# Side-chain replacements in a minibinder against a *Paenibacillus glacialis* serine protease

Target serine protease: MDYFHLSLDPRISDPAEPAGLSNVVKTEMLTSSRSHELRELELQFPIRGVGQPTYPDYLERPFPLLSDGLKRLIEMYCPRMPYEPVGLLDIGRMRHDTYWLMVPPRNACLSGQSQFHPDGSLKELVLDSNKVGEQMLFQIDGIRETEIVIHLAVAESLLRRDFTGIKLTRVKQDTSH

Starting minibinder: MIIIELIYKFSEFLINFLLRLFRQRREEEENGGDGEEKRLRIIQKIVRKIRRFLRLVLRYLIKEKKKKKKK

Here is the predicted structure of the unmutated complex.
Amino acid sequence: MDYFHLSLDPRISDPAEPAGLSNVVKTEMLTSSRSHELRELELQFPIRGVGQPTYPDYLERPFPLLSDGLKRLIEMYCPRMPYEPVGLLDIGRMRHDTYWLMVPPRNACLSGQSQFHPDGSLKELVLDSNKVGEQMLFQIDGIRETEIVIHLAVAESLLRRDFTGIKLTRVKQDTSH
Amino acid sequence: MIIIELIYKFSEFLINFLLRLFRQRREEEENGGDGEEKRLRIIQKIVRKIRRFLRLVLRYLIKEKKKKKKK
């Protein structure tokens, strides 16, 4: 079964970024056991002051954020996954946008064939086909980065719509025993 | 989950409506330097208060629904 890495389209210039989100939300909270703590937080941030911010359906920095439309689609495949609203306020343009911080399940499906740079950052992701299972959307457990992986069914559904800012890359699988 | 989403959507509409009113006032007032910056910080505080209030109301409504379903 094919799986795809979900990322921000690099052709998007100046994607909106919530200033201070990473000071409030820590990576440790983005787990199923601690996601309830997110509801205790005030997730309302100004955007970072950059040129002309754009508002694609997928944002990555500092954590993956979904537009309202993208959240509705993903929720059809992942209805029990936590989604927490995050407010983005652009004071200079006097606009407010709500994005959704998702908390995907962590999947320990990393193959030994995966490549890392000397500093320990991910160079090439390879999934262990025996460990990946049948999950529709998950994050890779055991790496520093937040790497969101989606099932072919979700990817096909995304591509049938006019979402902006989405880049899908097929993820290599290790099929050896 | 649908009801929560609709309430956030309505809140988003109201916040942006308010922000458009502030934009109209800003165009009429002209650039005031320090006064403008202070006003923008106040607007940010107002938006934070609206979203905090909404969050508290939603948490209350969810708790009331749970109480009714238990008994």

All structures and binding outcomes here were computed, and no measured affinities support them.

## Step 1: Glu12→Ser + Leu19→Ile

In predicted binding, Glu12→Ser + Leu19→Ile was a large step backward from the parent, the best design so far. In the binder's first helix, Glu12 had hydrogen-bonded to target His96, Thr98 and the Asp97 backbone, while Leu19 lay against target Met94, Arg95 and His96. The variant could not be placed reliably, leaving its contacts unknown.

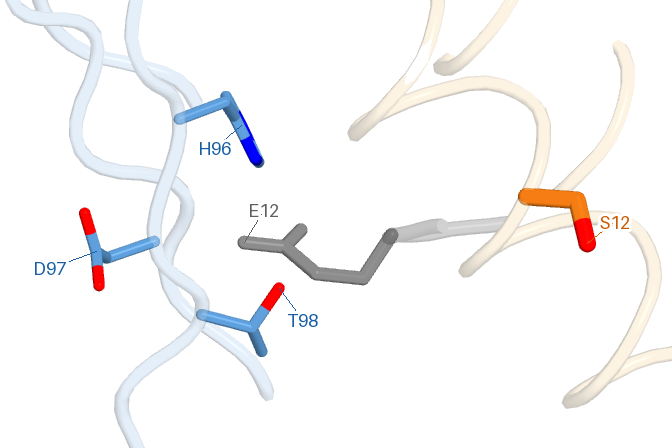
Binder Glu12→Ser, overlaid on the parent's pose near target His96, Asp97 and Thr98, with the old side chain gray, the new orange and target residues blue. These views use one predicted model apiece and draw its polar contacts as dashes; a bond that most other predictions lack is treated as absent in the text.

## Step 2: Asn16→Glu + Arg55→Lys

For the Asn16→Glu + Arg55→Lys variant, predicted affinity declined sharply. Binder Asn16 had hydrogen-bonded to the target's His96 backbone, whereas Arg55, in the second helix, only grazed target Arg39, Glu40 and Leu41. No dependable complex emerged to explain the loss.

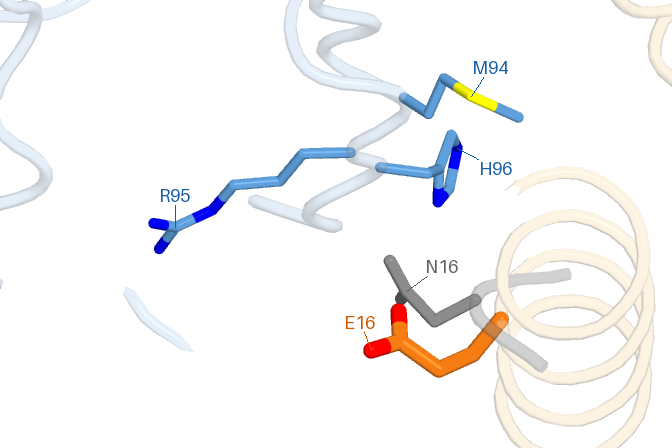
Binder Asn16→Glu beside target Met94, Arg95 and His96.

## Step 3: Arg51→Trp + Leu56→Lys

The Arg51→Trp + Leu56→Lys variant was predicted to bind more strongly than the parent, and replaced it. Binder Arg51 had hydrogen-bonded to target Thr98. In a shifted pose, Trp51 instead covered target Leu43, Gln44, Pro85, Val86, Gly87 and His96. A broad aromatic ring plausibly suited this largely nonpolar strand surface, while binder position 56 made no persistent contact before or after.

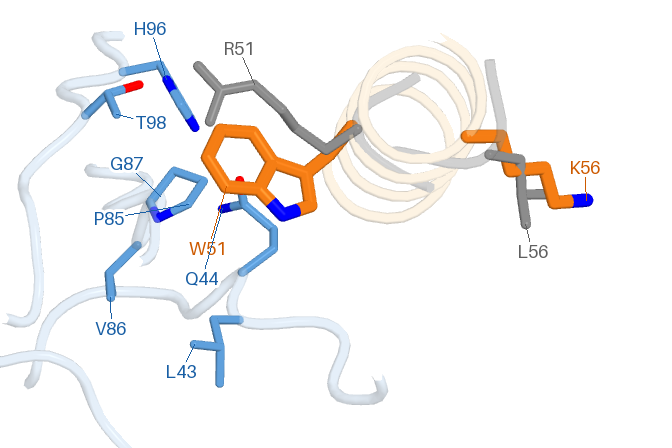
Binder Arg51→Trp + Leu56→Lys, with target Leu43, Gln44, Pro85, Val86, Gly87, His96 and Thr98.

## Step 4: Glu12→Ser + Trp51→Gln

In computed binding, Glu12→Ser + Trp51→Gln fell far behind the parent. The replacements shortened the binder's hydrogen-bonding partner for target His96 and Thr98 and removed the ring over target Pro85 to Gly87. With the pose uncertain, their effects could not be separated.

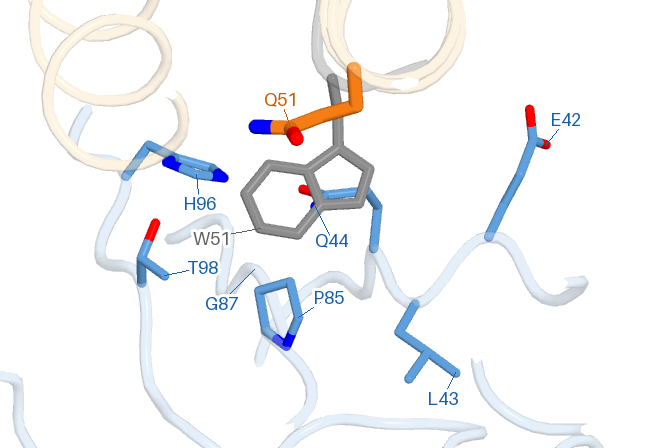
Binder Trp51→Gln near target Gln44, Pro85, Gly87 and His96.

## Step 5: Leu19→Phe + Arg55→Leu

Predicted affinity dropped steeply for Leu19→Phe + Arg55→Leu, and no reliable pose was found. Binder Leu19 had nestled against target Leu89 and Met94 to His96, where phenylalanine may have been too bulky. Leucine at binder position 55 could reproduce neither arginine's hydrogen bond to the target's Arg39 backbone nor its salt bridge with target Glu84.

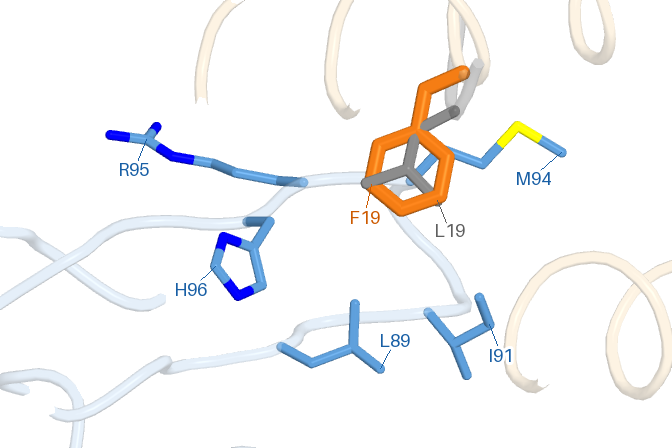
Binder Leu19→Phe among target Leu89, Ile91, Met94 and His96.

## Step 6: Leu19→His + Arg26→Tyr

The Leu19→His + Arg26→Tyr variant was expected to bind far less strongly than the parent, and its placement was unresolved. The binder's loop residue Arg26 had merely brushed target Ile91 and Met94. A polar ring at binder position 19, beside nonpolar target Leu89 and Met94, seemed the likelier difficulty.

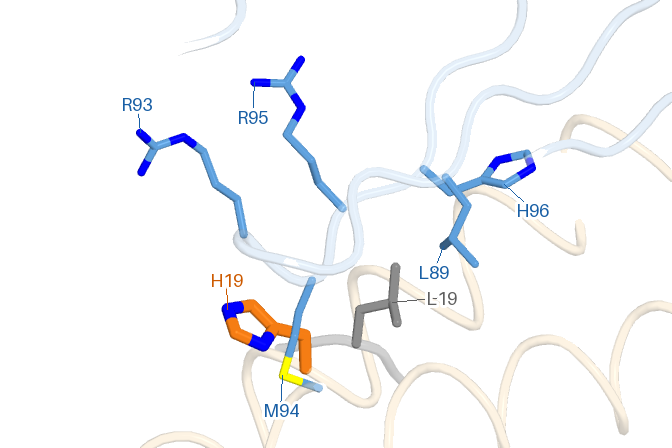
Binder Leu19→His near target Leu89, Met94, Arg95 and His96.

## Step 7: Lys9→Arg + Trp51→Gln

In predicted binding, Lys9→Arg + Trp51→Gln was a major setback, yielding no trustworthy complex. Binder position 9, which had been near the like-charged target Arg72, stayed positive. Losing the tryptophan's broad packing was thus the more plausible cause.

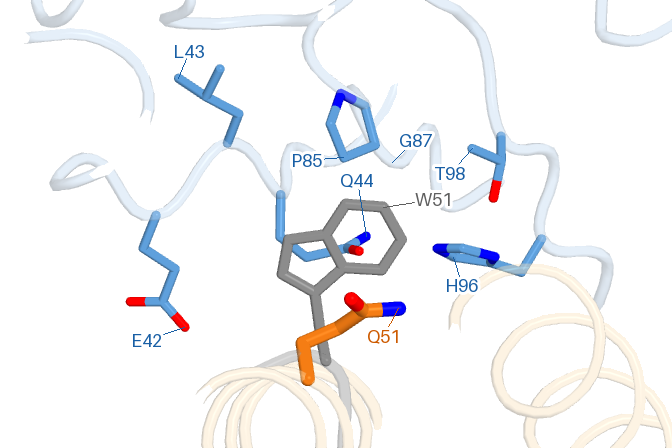
Binder Trp51→Gln beside target Leu43, Gln44, Pro85 and Gly87.

## Step 8: Trp51→Gln + Arg55→Lys

For Trp51→Gln + Arg55→Lys, modelled affinity declined. Of the surface that binder Trp51 had covered, glutamine reached only target Gln44, supporting the inference that the ring mattered. Binder Lys55 hydrogen-bonded to the target's Leu41 backbone, replacing arginine's links to target Arg39 and Glu84.

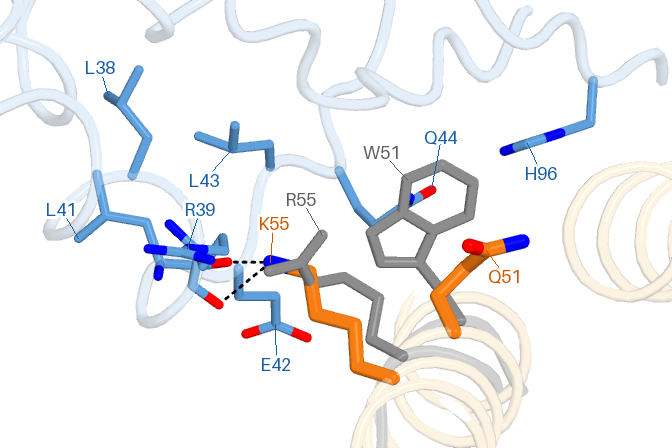
Binder Trp51→Gln + Arg55→Lys, with target Arg39, Leu41, Gln44 and His96.

## Step 9: Glu5→Lys + Arg26→Ala + Arg52→Tyr

The Glu5→Lys + Arg26→Ala + Arg52→Tyr variant was predicted to bind less strongly than the parent. Binder positions 5 and 26 lost only marginal contacts. Binder Tyr52 still rested against target Glu42 but lacked arginine's salt bridge to it, which may have accounted for the decline.

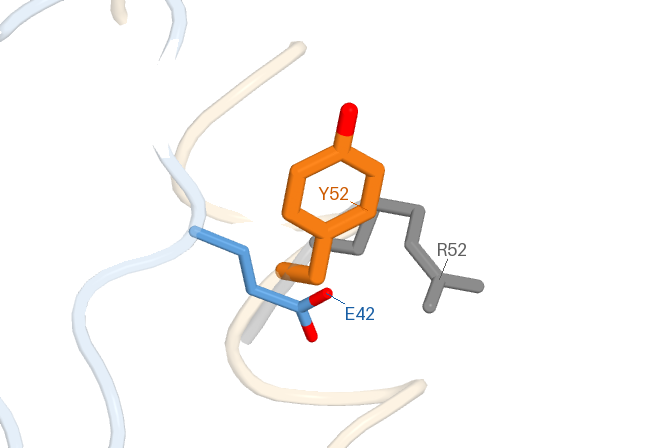
Binder Arg52→Tyr beside target Glu42.

## Step 10: Val47→Ala + Arg55→Lys

In computed binding, Val47→Ala + Arg55→Lys improved on the parent and was carried forward. Binder Val47 had touched target Leu89, whereas the smaller alanine met target Gln44. Binder Lys55 gave up the salt bridge with target Glu84 but hydrogen-bonded to the backbone of both target Arg39 and Leu41. Binder Gln44 also gained a hydrogen bond to the backbone of target Gln44. The second helix may have seated better, although neither replacement was tested alone.

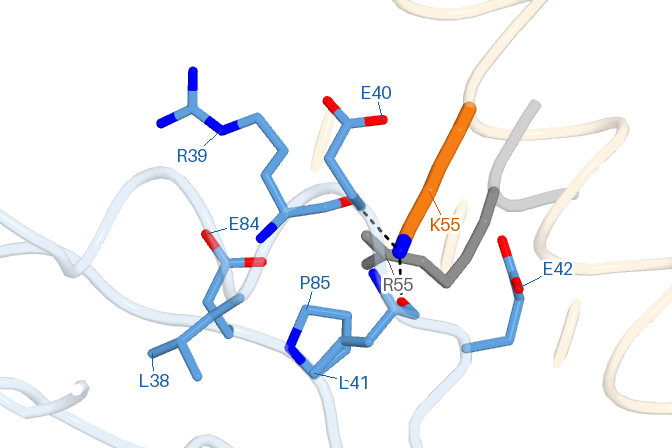
Binder Arg55→Lys near target Arg39, Leu41 and Glu84.

## Step 11: Tyr8→Phe + Asn16→Glu + Lys65→Glu

For Tyr8→Phe + Asn16→Glu + Lys65→Glu, predicted affinity fell markedly. Binder Phe8 preserved the packing against target Pro85 and Trp100, and position 65 stayed out of contact. Binder Glu16 kept the hydrogen bond to the target's His96 backbone and leaned onto target Arg95. However, neighbouring binder Glu12 lost its hydrogen bonds to target His96 and Asp97, perhaps because two glutamates a helical turn apart repelled each other.

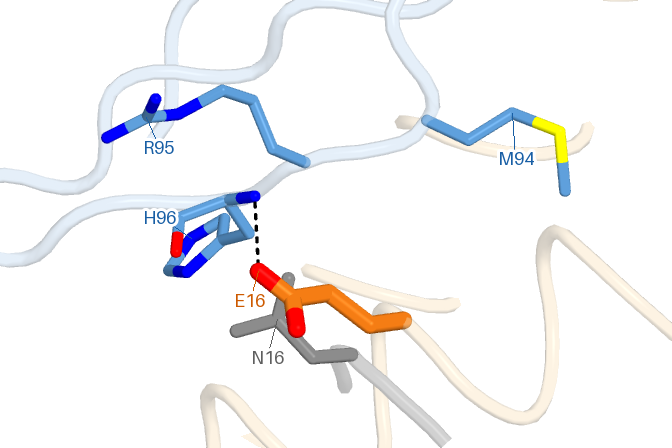
Binder Asn16→Glu alongside target Met94, Arg95 and His96.

## Step 12: Tyr8→Phe + Ala47→Asp + Lys55→Ile

The Tyr8→Phe + Ala47→Asp + Lys55→Ile variant was expected to bind much more weakly than the parent, and could not be positioned with confidence. Binder position 8 stayed aromatic, but Asp47 introduced charge where alanine had fitted against target Gln44. Isoleucine also could not supply lysine's hydrogen bonds to the target backbone. Either loss could have contributed.

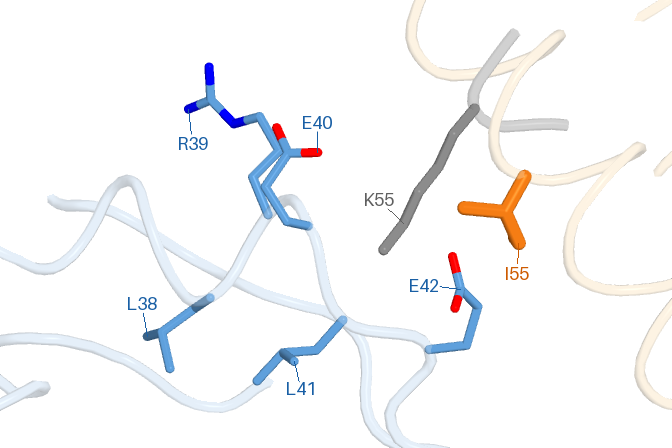
Binder Lys55→Ile, overlaid on the parent's pose near target Arg39, Glu40 and Leu41.

## Step 13: Glu5→Trp + Ile15→Val + Arg26→Ser

In predicted binding, Glu5→Trp + Ile15→Val + Arg26→Ser was a step backward. Binder position 5 traded a salt bridge with target Arg72 for a hydrogen bond to target Asp68. Binder Val15 still touched target His96, and position 26 lost only glancing contacts. Binder Glu12 again lost hydrogen bonds to target His96 and Asp97, suggesting a disturbed first helix.

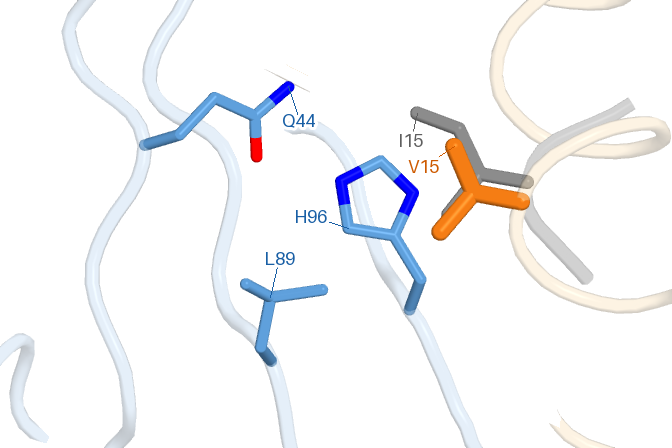
Binder Ile15→Val with target Gln44, Leu89 and His96.

## Step 14: Phe22→Trp + Lys55→Gln

For Phe22→Trp + Lys55→Gln, computed affinity declined heavily, and no convincing pose remained. Binder Phe22 had scarcely reached target Met94. Glutamine at binder position 55, shorter than lysine and uncharged, may have held the backbone of target Arg39 and Leu41 poorly, though the added bulk at position 22 could not be excluded.

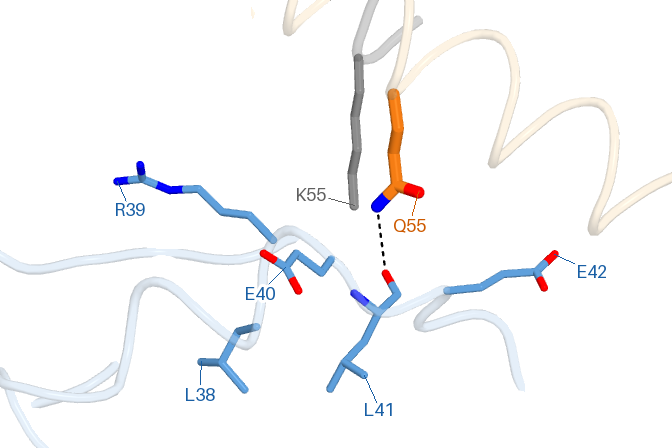
Binder Lys55→Gln near target Arg39, Glu40 and Leu41.

## Step 15: Glu12→Ser + Asn16→Glu + Leu19→Ile

The Glu12→Ser + Asn16→Glu + Leu19→Ile variant was predicted to bind more strongly than the parent, and succeeded it. Binder Ser12 kept hydrogen bonds to target His96 and Thr98 without placing a negative charge beside target Asp97. Binder Glu16 retained the bond to the target's His96 backbone and added packing against target Arg95. Binder Ile19 kept target Met94 but exchanged target Arg95 and His96 for nonpolar Ile91.

Each replacement had earlier appeared in variants predicted to be much weaker. Serine may have made Glu16 tolerable by removing the adjacent charge, but the parent also differed from that of most earlier attempts, so the cause remained uncertain.

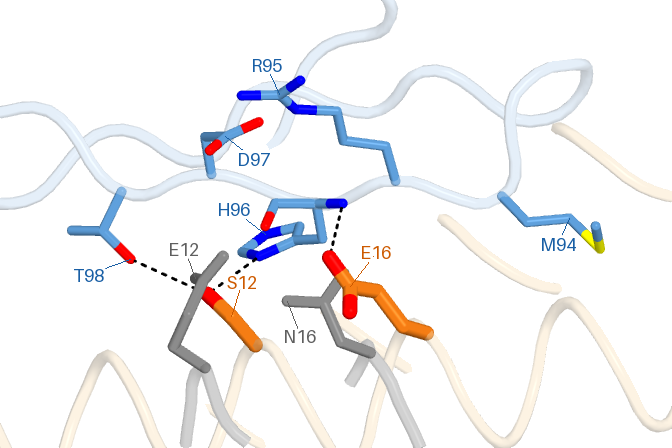
Binder Glu12→Ser + Asn16→Glu along target Met94 to Thr98.

## Step 16: Ser12→Met + Arg20→Gln + Ile43→Glu

In modelled binding, Ser12→Met + Arg20→Gln + Ile43→Glu was a severe loss, leaving the pose undetermined. Methionine removed the binder hydroxyl that had bonded to target His96 and Thr98, and binder Arg20 had rested on target Met94. Binder Glu43 put charge where isoleucine had met target Ile91. Any of these could have been costly.

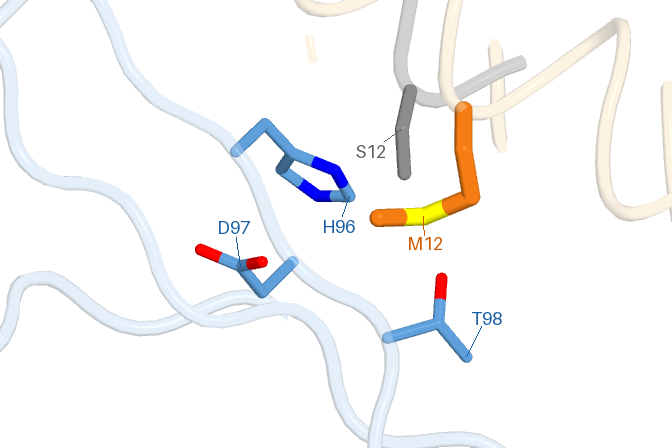
Binder Ser12→Met, overlaid on the parent's pose near target His96, Asp97 and Thr98.

## Step 17: Tyr8→Phe + Gln24→Arg + Gln44→Leu

For Tyr8→Phe + Gln24→Arg + Gln44→Leu, predicted affinity held roughly steady, and the parent was retained. Binder Phe8 kept tyrosine's contacts, and position 24 had no lasting ones. Binder Leu44 surrendered the hydrogen bond to the target's Gln44 backbone but extended its packing to target Phe45 and Pro46, apparently an even exchange.

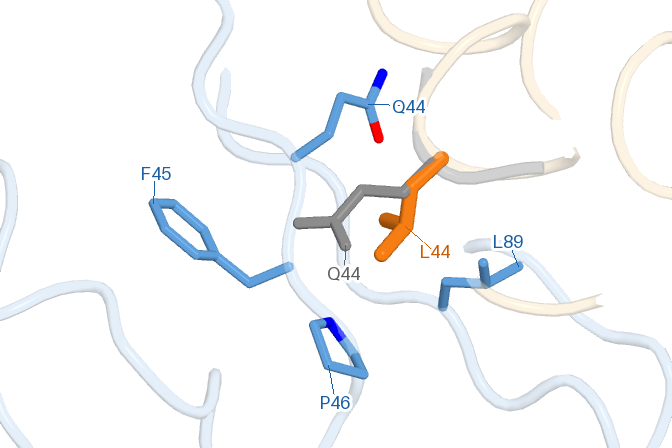
Binder Gln44→Leu against target Gln44, Phe45, Pro46 and Leu89.

## Step 18: Gln44→Leu + Arg48→Lys

The Gln44→Leu + Arg48→Lys variant was predicted to bind about as strongly as the parent, which was kept. Binder Leu44 repeated its trade of a hydrogen bond for nonpolar contact, while Lys48 lay against target Glu42 and Gln44 as arginine had.

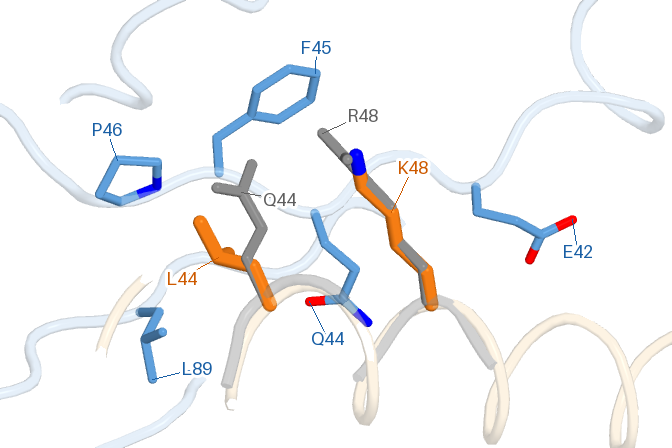
Binder Gln44→Leu + Arg48→Lys, with target Glu42, Gln44, Phe45, Pro46 and Leu89.

## The final design and the target's preferences

The best design, from step 15, carried Glu12→Ser + Asn16→Glu + Leu19→Ile + Val47→Ala + Arg51→Trp + Arg55→Lys + Leu56→Lys. It was predicted to bind far better than the start, with a confidently modelled interface.

Final minibinder: MIIIELIYKFSSFLIEFLIRLFRQRREEEENGGDGEEKRLRIIQKIARKIWRFLKKVLRYLIKEKKKKKKK

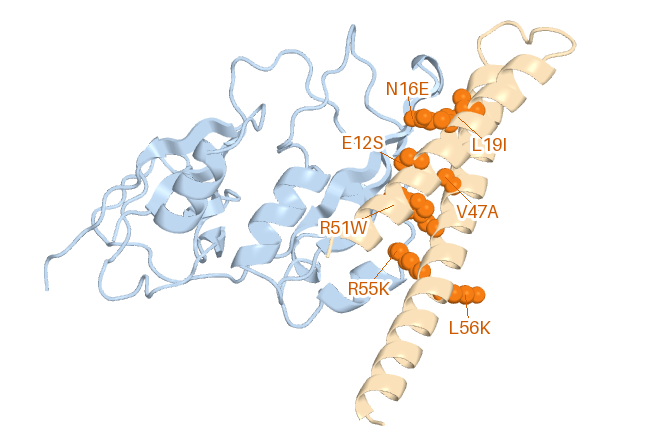
The final complex, with the target pale blue, the binder pale orange and side chains differing from the start as orange spheres.

On the binder's first helix, the predictions favored an aromatic residue at position 8 against target Pro85 and Trp100, and aliphatic residues at 15 and 19 against target His96, Ile91 and Met94. Binder Ser12, Glu16 and Ile19 were favored as a set along target Met94 to Thr98.

On the second helix, they favored tryptophan at 51 over target Pro85 to Gly87, alanine at 47 together with lysine at 55 for the target's Arg39 and Leu41 backbone, and arginine at 52 opposite target Glu42. Binder position 44 accepted glutamine or leucine, and 48 arginine or lysine.

Combinations that brought the binder rings at 19, glutamates at both 12 and 16, acidic residues at 43 or 47, glutamine at 51 or an uncharged residue at 55 all lowered predicted binding, and are the ones to avoid.